# Reviewing a minibinder against a Streptomyces carboxymuconolactone decarboxylase

An arginine stands out on this face of Streptomyces carboxymuconolactone decarboxylase, offering a binder charge, hydrogen bonds and a long side chain to pack against. The starting design, a helical minibinder of 72 residues, meets it in all three ways. All structures and binding effects here are computed predictions, with no experimental measurement behind them.

Target: MSTQSDAATTRYERGIELLEKAYGVDATAQTVSYLDTISPDYTRYLVEAGFADIYGREAIDQRGREVINVIALTALGGLEGQLERHLEAALALGTSPLEIVETLIHLTLIIGHPKANAALAVAKSVFDRLGVDPVPQAS

Starting design: MSEAERQIRELLAALYRAREDMTPEEREVFVRIAMAYALGMIPDEEAYERFAALLARVLSRVRRRVAERLGQ

In silico complex, binder last:
Amino acid sequence: MSTQSDAATTRYERGIELLEKAYGVDATAQTVSYLDTISPDYTRYLVEAGFADIYGREAIDQRGREVINVIALTALGGLEGQLERHLEAALALGTSPLEIVETLIHLTLIIGHPKANAALAVAKSVFDRLGVDPVPQAS
Amino acid sequence: MSEAERQIRELLAALYRAREDMTPEEREVFVRIAMAYALGMIPDEEAYERFAALLARVLSRVRRRVAERLGQ
Repeated sequence: MSTQSDAATTRYERGIELLEKAYGVDATAQTVSYLDTISPDYTRYLVEAGFADIYGREAIDQRGREVINVIALTALGGLEGQLERHLEAALALGTSPLEIVETLIHLTLIIGHPKANAALAVAKSVFDRLGVDPVPQAS
Repeated sequence: MSEAERQIRELLAALYRAREDMTPEEREVFVRIAMAYALGMIPDEEAYERFAALLARVLSRVRRRVAERLGQ
């Protein structure tokens, strides 16, 4: 009964709930207020389509979404700053440095060596900054 | 990269290296800030402040624990 009306009338509210889960209540309010200064229609689109609809889907967890983002940014190329941020987020979410390296090596089959090698160089820079080694010393 | 971005990345790296000293709640906060920063959902100043506050909290607890062991 309530689930039918909830689905139609609460897309924005669901998007806000997911933003609050991701950023906290105060940061969500600040982000929405900031985006409203640019375009209230874009804010509503982002909250509803981005967070309620896409990030609300449960088959892929947040760690998997960040791995997808790393793959997509690698394939696009030329977005090294964004790739660094998403590599850092993937590591923070528990993706291992080895999983990142193996993901990028696998991409040579799909996108070729130049883009995969460029992404590996970015990953190396991130690993050095974070003090991690993708090759386990004891193994 | 701007000075602010460099500082944010250094704070993130320090937090990542200290993640085993975090409580589970602090690890969730770390992940939330890192995701918000990566998605461009918060301004650089907010990312800096939130990472710095978290790091200060973690390091203060570690320093207190060390001082107690040394009888200081």

That arginine, target R85, forms a salt bridge with binder E5 and a hydrogen bond with the backbone of binder Y37. The binder's first helix lies along target E84, E88, L91, R129 and L130, while its second runs from target A92 and L93 across H86 to Y23. Each mutant carries one binder edit and is compared with the working design, the best so far.

## 1. E46L

Binder E46, in the third helix, only grazes target A27 and Q30. With leucine there, the ranking is essentially unchanged, and the glutamate stays. L46 packs against target Q30, but a greasy contact with a polar side chain probably offers little.

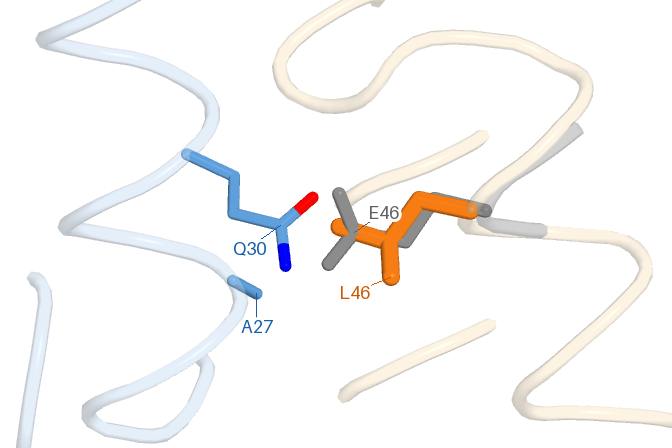
E46L near target A27 and Q30, with the old side chain gray, the new one orange and target residues blue. The close-ups each come from a single predicted structure, whose polar contacts are dashed; a bond that most other predictions lack is treated as absent in the text.

## 2. F30Y

In the second helix, binder F30 rests against target A92. The tyrosine mutant ranks higher and becomes the working design. Y30 keeps that packing, while binder R9 loses a hydrogen bond to the target G81 backbone but also escapes the like charge of target R85. The hydroxyl has no evident partner, so the gain may reflect a subtle repositioning.

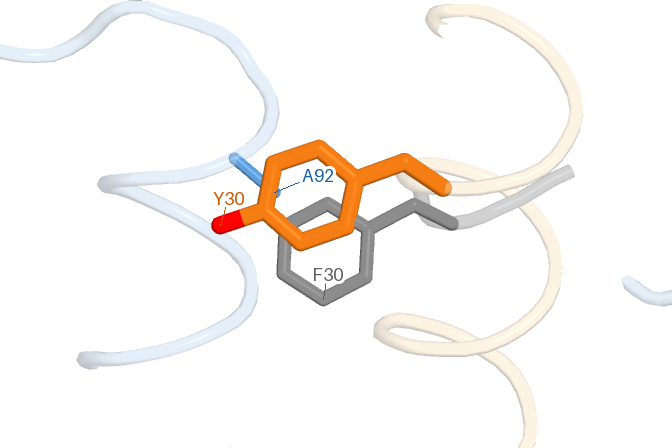
F30Y beside target A92.

## 3. R32M

Binder R32, also in the second helix, lies against target A22 and Y23. Methionine is predicted to be severely damaging and is dropped. The mutant cannot be placed on the target with confidence. Arginine's polar tip, which hydrogen-bonds to the target K21 backbone in the starting design, may be what methionine cannot replace.

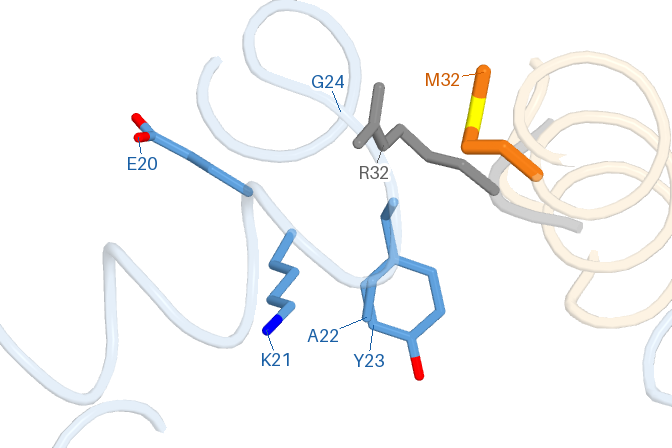
R32M laid onto the earlier design's pose, beside target E20, K21, A22, Y23 and G24.

## 4. L12E

Binder L12 packs on target E88 from the first helix. Glutamate is predicted to be tolerated, without benefit, so leucine remains. E12 preserves the packing but puts two negative charges close together. A new hydrogen bond between binder Y37 and target R85 may offset that repulsion.

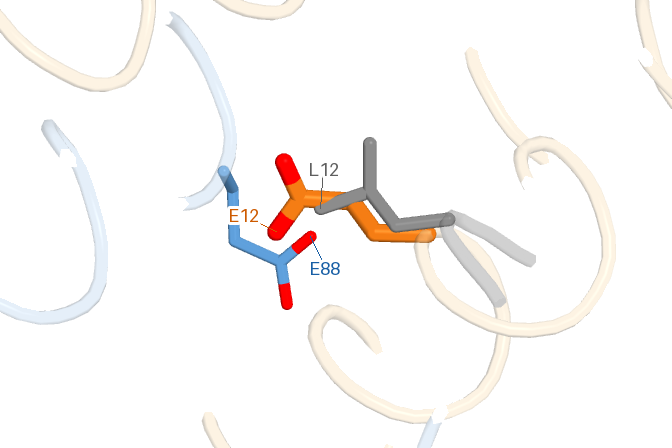
L12E next to target E88.

## 5. A52W

Binder A52, in the third helix, has no lasting contact with the target. The tryptophan mutant comes out ahead in the prediction and is carried forward. W52 makes no steady contact either, so the interface does not explain the gain. The large ring might improve the binder's internal packing.

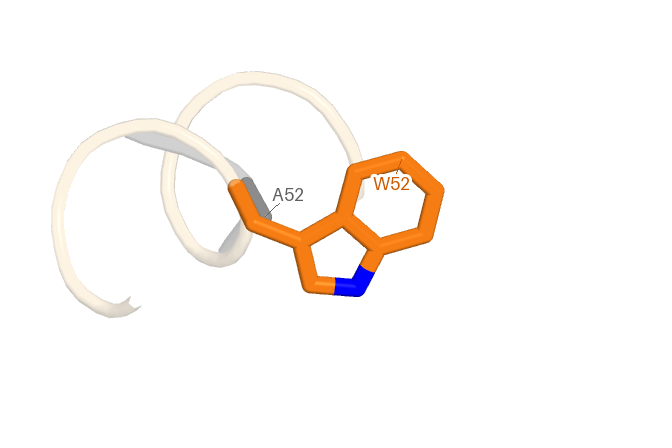
A52W, with no target residue close enough to draw.

## 6. L54D

Binder L54 sits in the same helix, likewise without a steady target contact. Aspartate is inferior by the score and is discarded. D54 gains no target partner, and elsewhere the binder loses the packing of L12 on target E88 and the salt bridge from D44 to target R85. A short, charged residue that favors helices poorly may unsettle the fold.

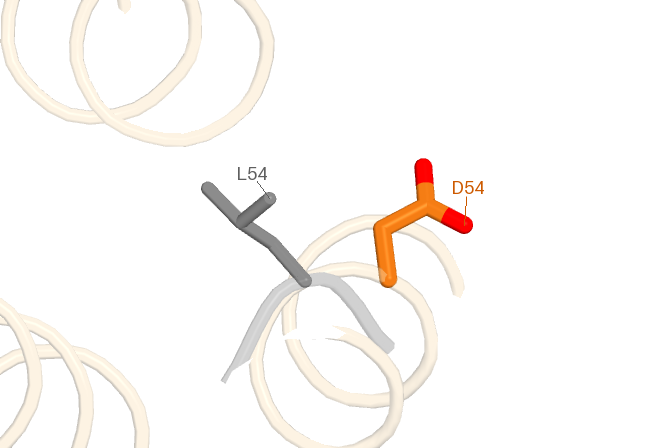
L54D, with the old binder laid onto the new pose and no target residue near enough to show.

## 7. A36M

Binder A36, in the second helix, touches target Y23. The methionine mutant ranks lower, so alanine is retained. M36 still meets the tyrosine, but binder M41 loses it and reaches target F51, and binder E46 loses a hydrogen bond to target Q30. The extra bulk seems to displace its neighbors.

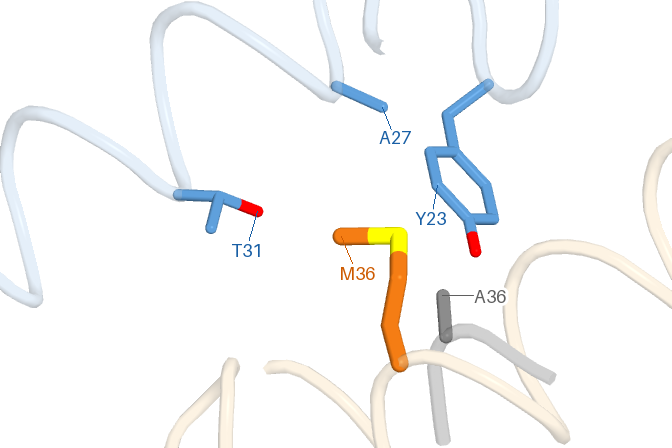
A36M among target Y23, A27 and T31.

## 8. E10D

Binder E10, in the first helix, makes no persistent target contact. Shortening it to aspartate comes out behind in the prediction, and the edit is left out. D10 has no steady partner either, and the distant bond between binder E46 and target Q30 disappears. Aspartate's weaker preference for helices is a plausible cause.

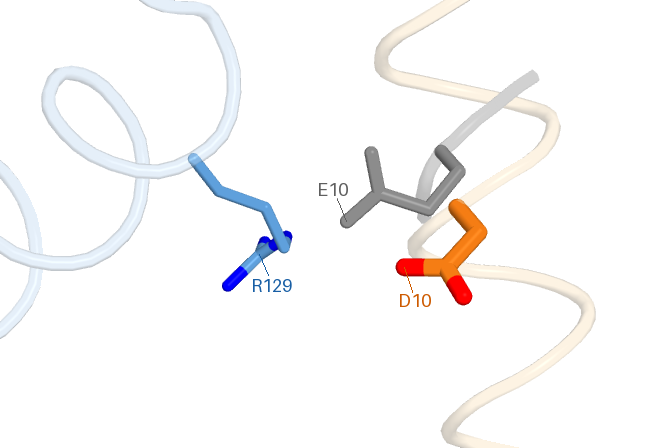
E10D in the vicinity of target R129.

## 9. A34P

Binder A34 lies within the second helix, against target A89. The proline mutant ranks far lower and is set aside. P34 touches both target A89 and A92, yet binder V31 leaves target A92 and the backbone of binder Y37 loses its hydrogen bond to target R85. Proline lacks a backbone NH and probably distorts this central helix.

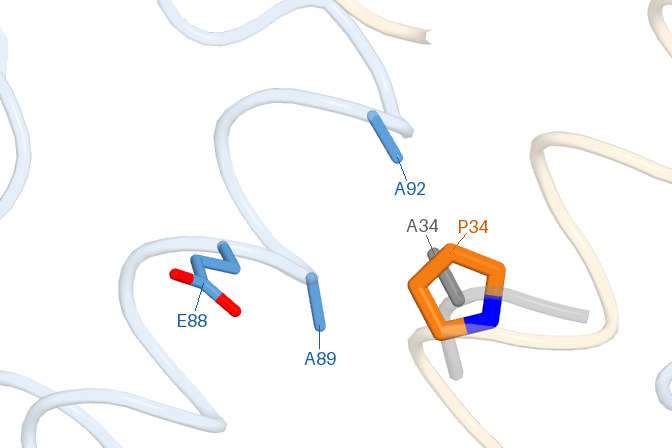
A34P facing target E88, A89 and A92.

## 10. L39F

At the end of the second helix, binder L39 contacts target Y23 and H86. Phenylalanine is superior by the score and joins the working design. F39 keeps both partners, while binder M35 shifts from target Q62 and L93 to target E66. A flat aromatic side chain likely fits the tyrosine and histidine rings better than a branched one.

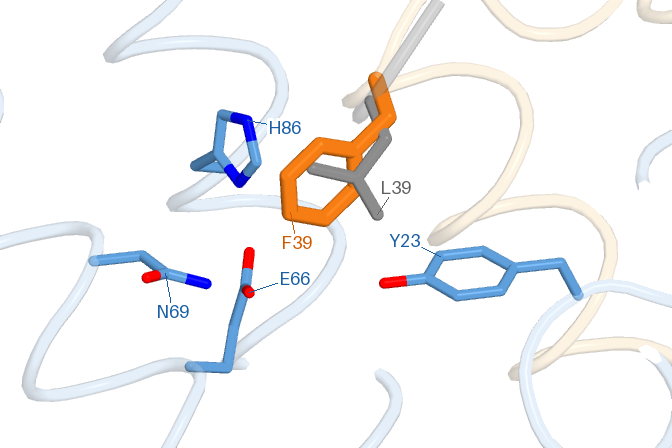
L39F with target Y23, E66, N69 and H86.

## 11. L54D

This mutant places aspartate at binder L54, still without steady target contacts, in the design that now carries F39. It falls far behind in the prediction, and leucine stays. D54 engages nothing on the target, but packing is lost between binder R9, L12 and A34 and target E84, E88 and A89, respectively. Losses on both backgrounds suggest that L54 supports the arrangement of the helices.

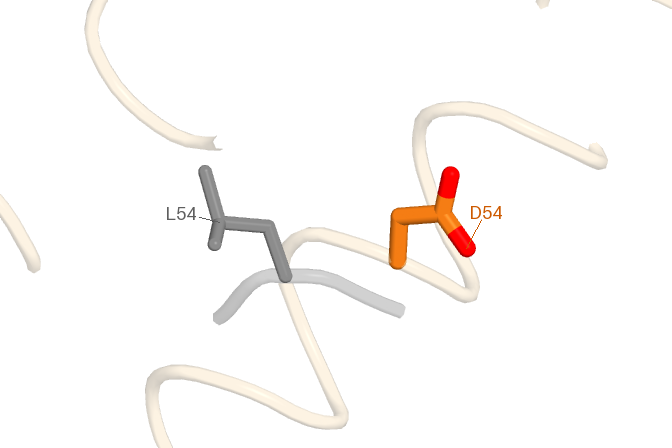
L54D, shown with the old binder laid onto the new pose and no target residue within drawing range.

## 12. D44E

Binder D44, early in the third helix, forms a salt bridge with target R85. Glutamate ranks about level and is not adopted. E44 keeps the bridge, suggesting that the flexible arginine accommodates an acid of either length.

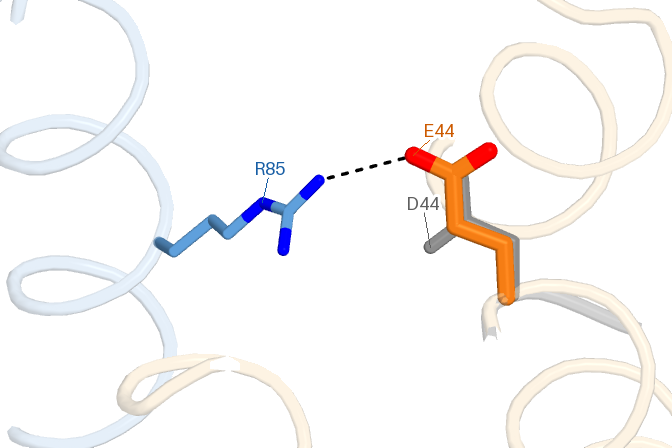
D44E beside target R85.

## 13. R27F

Binder R27, in the second helix, has no regular partner on the target. Phenylalanine is markedly inferior by the score, so arginine is kept. F27 merely brushes target A92, while binder R9, L12 and A34 lose their packing on target E84, E88 and A89. The ring may disturb how the first two helices sit together.

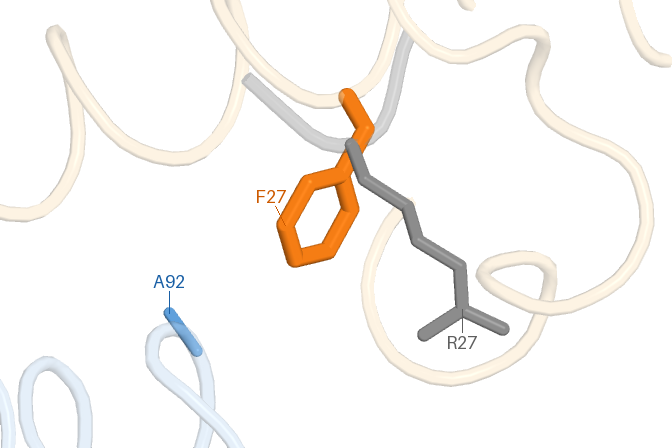
R27F near target A92.

## 14. E25D

Binder E25 lies near the start of the second helix, with no sustained target contact. Aspartate is predicted to be neutral, and the working design stands. D25 also stays clear of the target. Aspartate is often comfortable at a helix's beginning, which may explain the contrast with E10D.

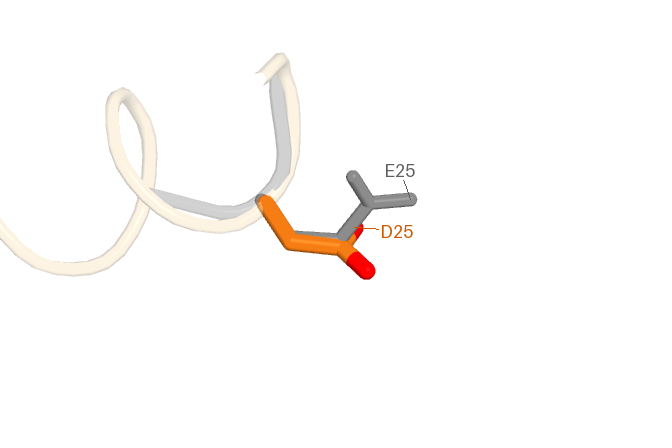
E25D, with no target residue close enough to appear.

## 15. I42L

In the loop after the second helix, binder I42 packs against target A27. Leucine leaves the ranking much the same and is not taken forward. L42 makes the same contact, so this spot appears indifferent to where the side chain branches.

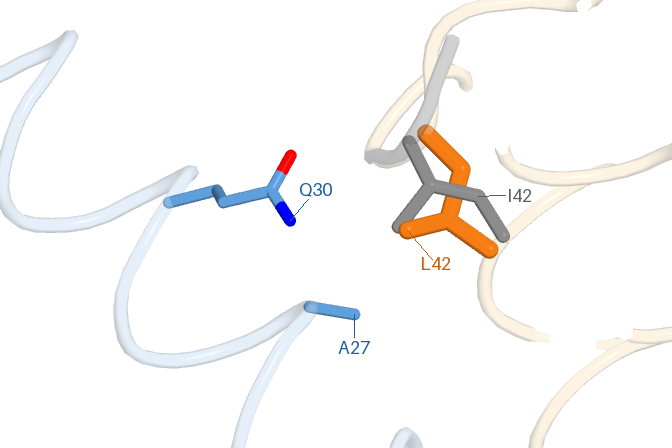
I42L alongside target A27 and Q30.

## 16. R50Q

Binder R50 reaches from the third helix to form a salt bridge with target D26. Glutamine is predicted to be tolerated but no better, so arginine remains. Q50 has no steady target contact, implying that this peripheral bridge contributes little.

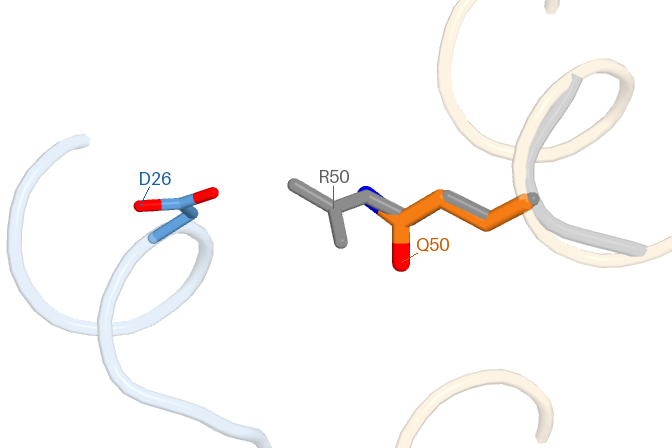
R50Q near target D26.

## The resulting design

The best design overall carries F30Y/L39F/A52W. It ranks far above the start, and its interface is predicted with confidence.

Final design: MSEAERQIRELLAALYRAREDMTPEEREVYVRIAMAYAFGMIPDEEAYERFWALLARVLSRVRRRVAERLGQ

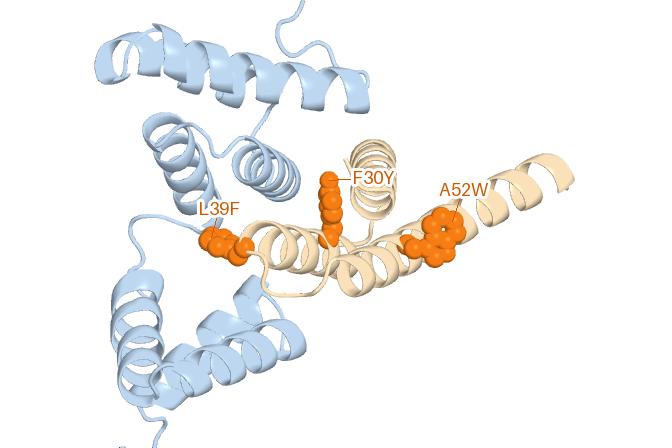
The whole final complex, with the target pale blue, the binder pale orange and side chains that differ from the start as orange spheres.

## What this target wants

The predictions favor an undistorted second helix whose backbone, at binder Y37 and A38, hydrogen-bonds to target R85 and H86. Along it, they prefer tyrosine at binder position 30 against target A92, phenylalanine at 39 against target Y23 and H86, arginine at 32 by the target K21 backbone, and small alanines at 34 and 36.

In the model, binder E5 and either acid at 44 pair with target R85. Binder R9 pairs with target E84, and binder Y16 covers target L91, L130 and V132, though neither was varied. Binder positions 12, 25, 42, 46 and 50 accept the substitutions tried.

Without touching the target steadily, binder W52, L54, R27 and E10 are all favored over the alternatives tested, probably for the fold's sake. The predictions argue against proline within the second helix, added bulk at 36, methionine at 32, phenylalanine at 27, and aspartate at 10 or 54.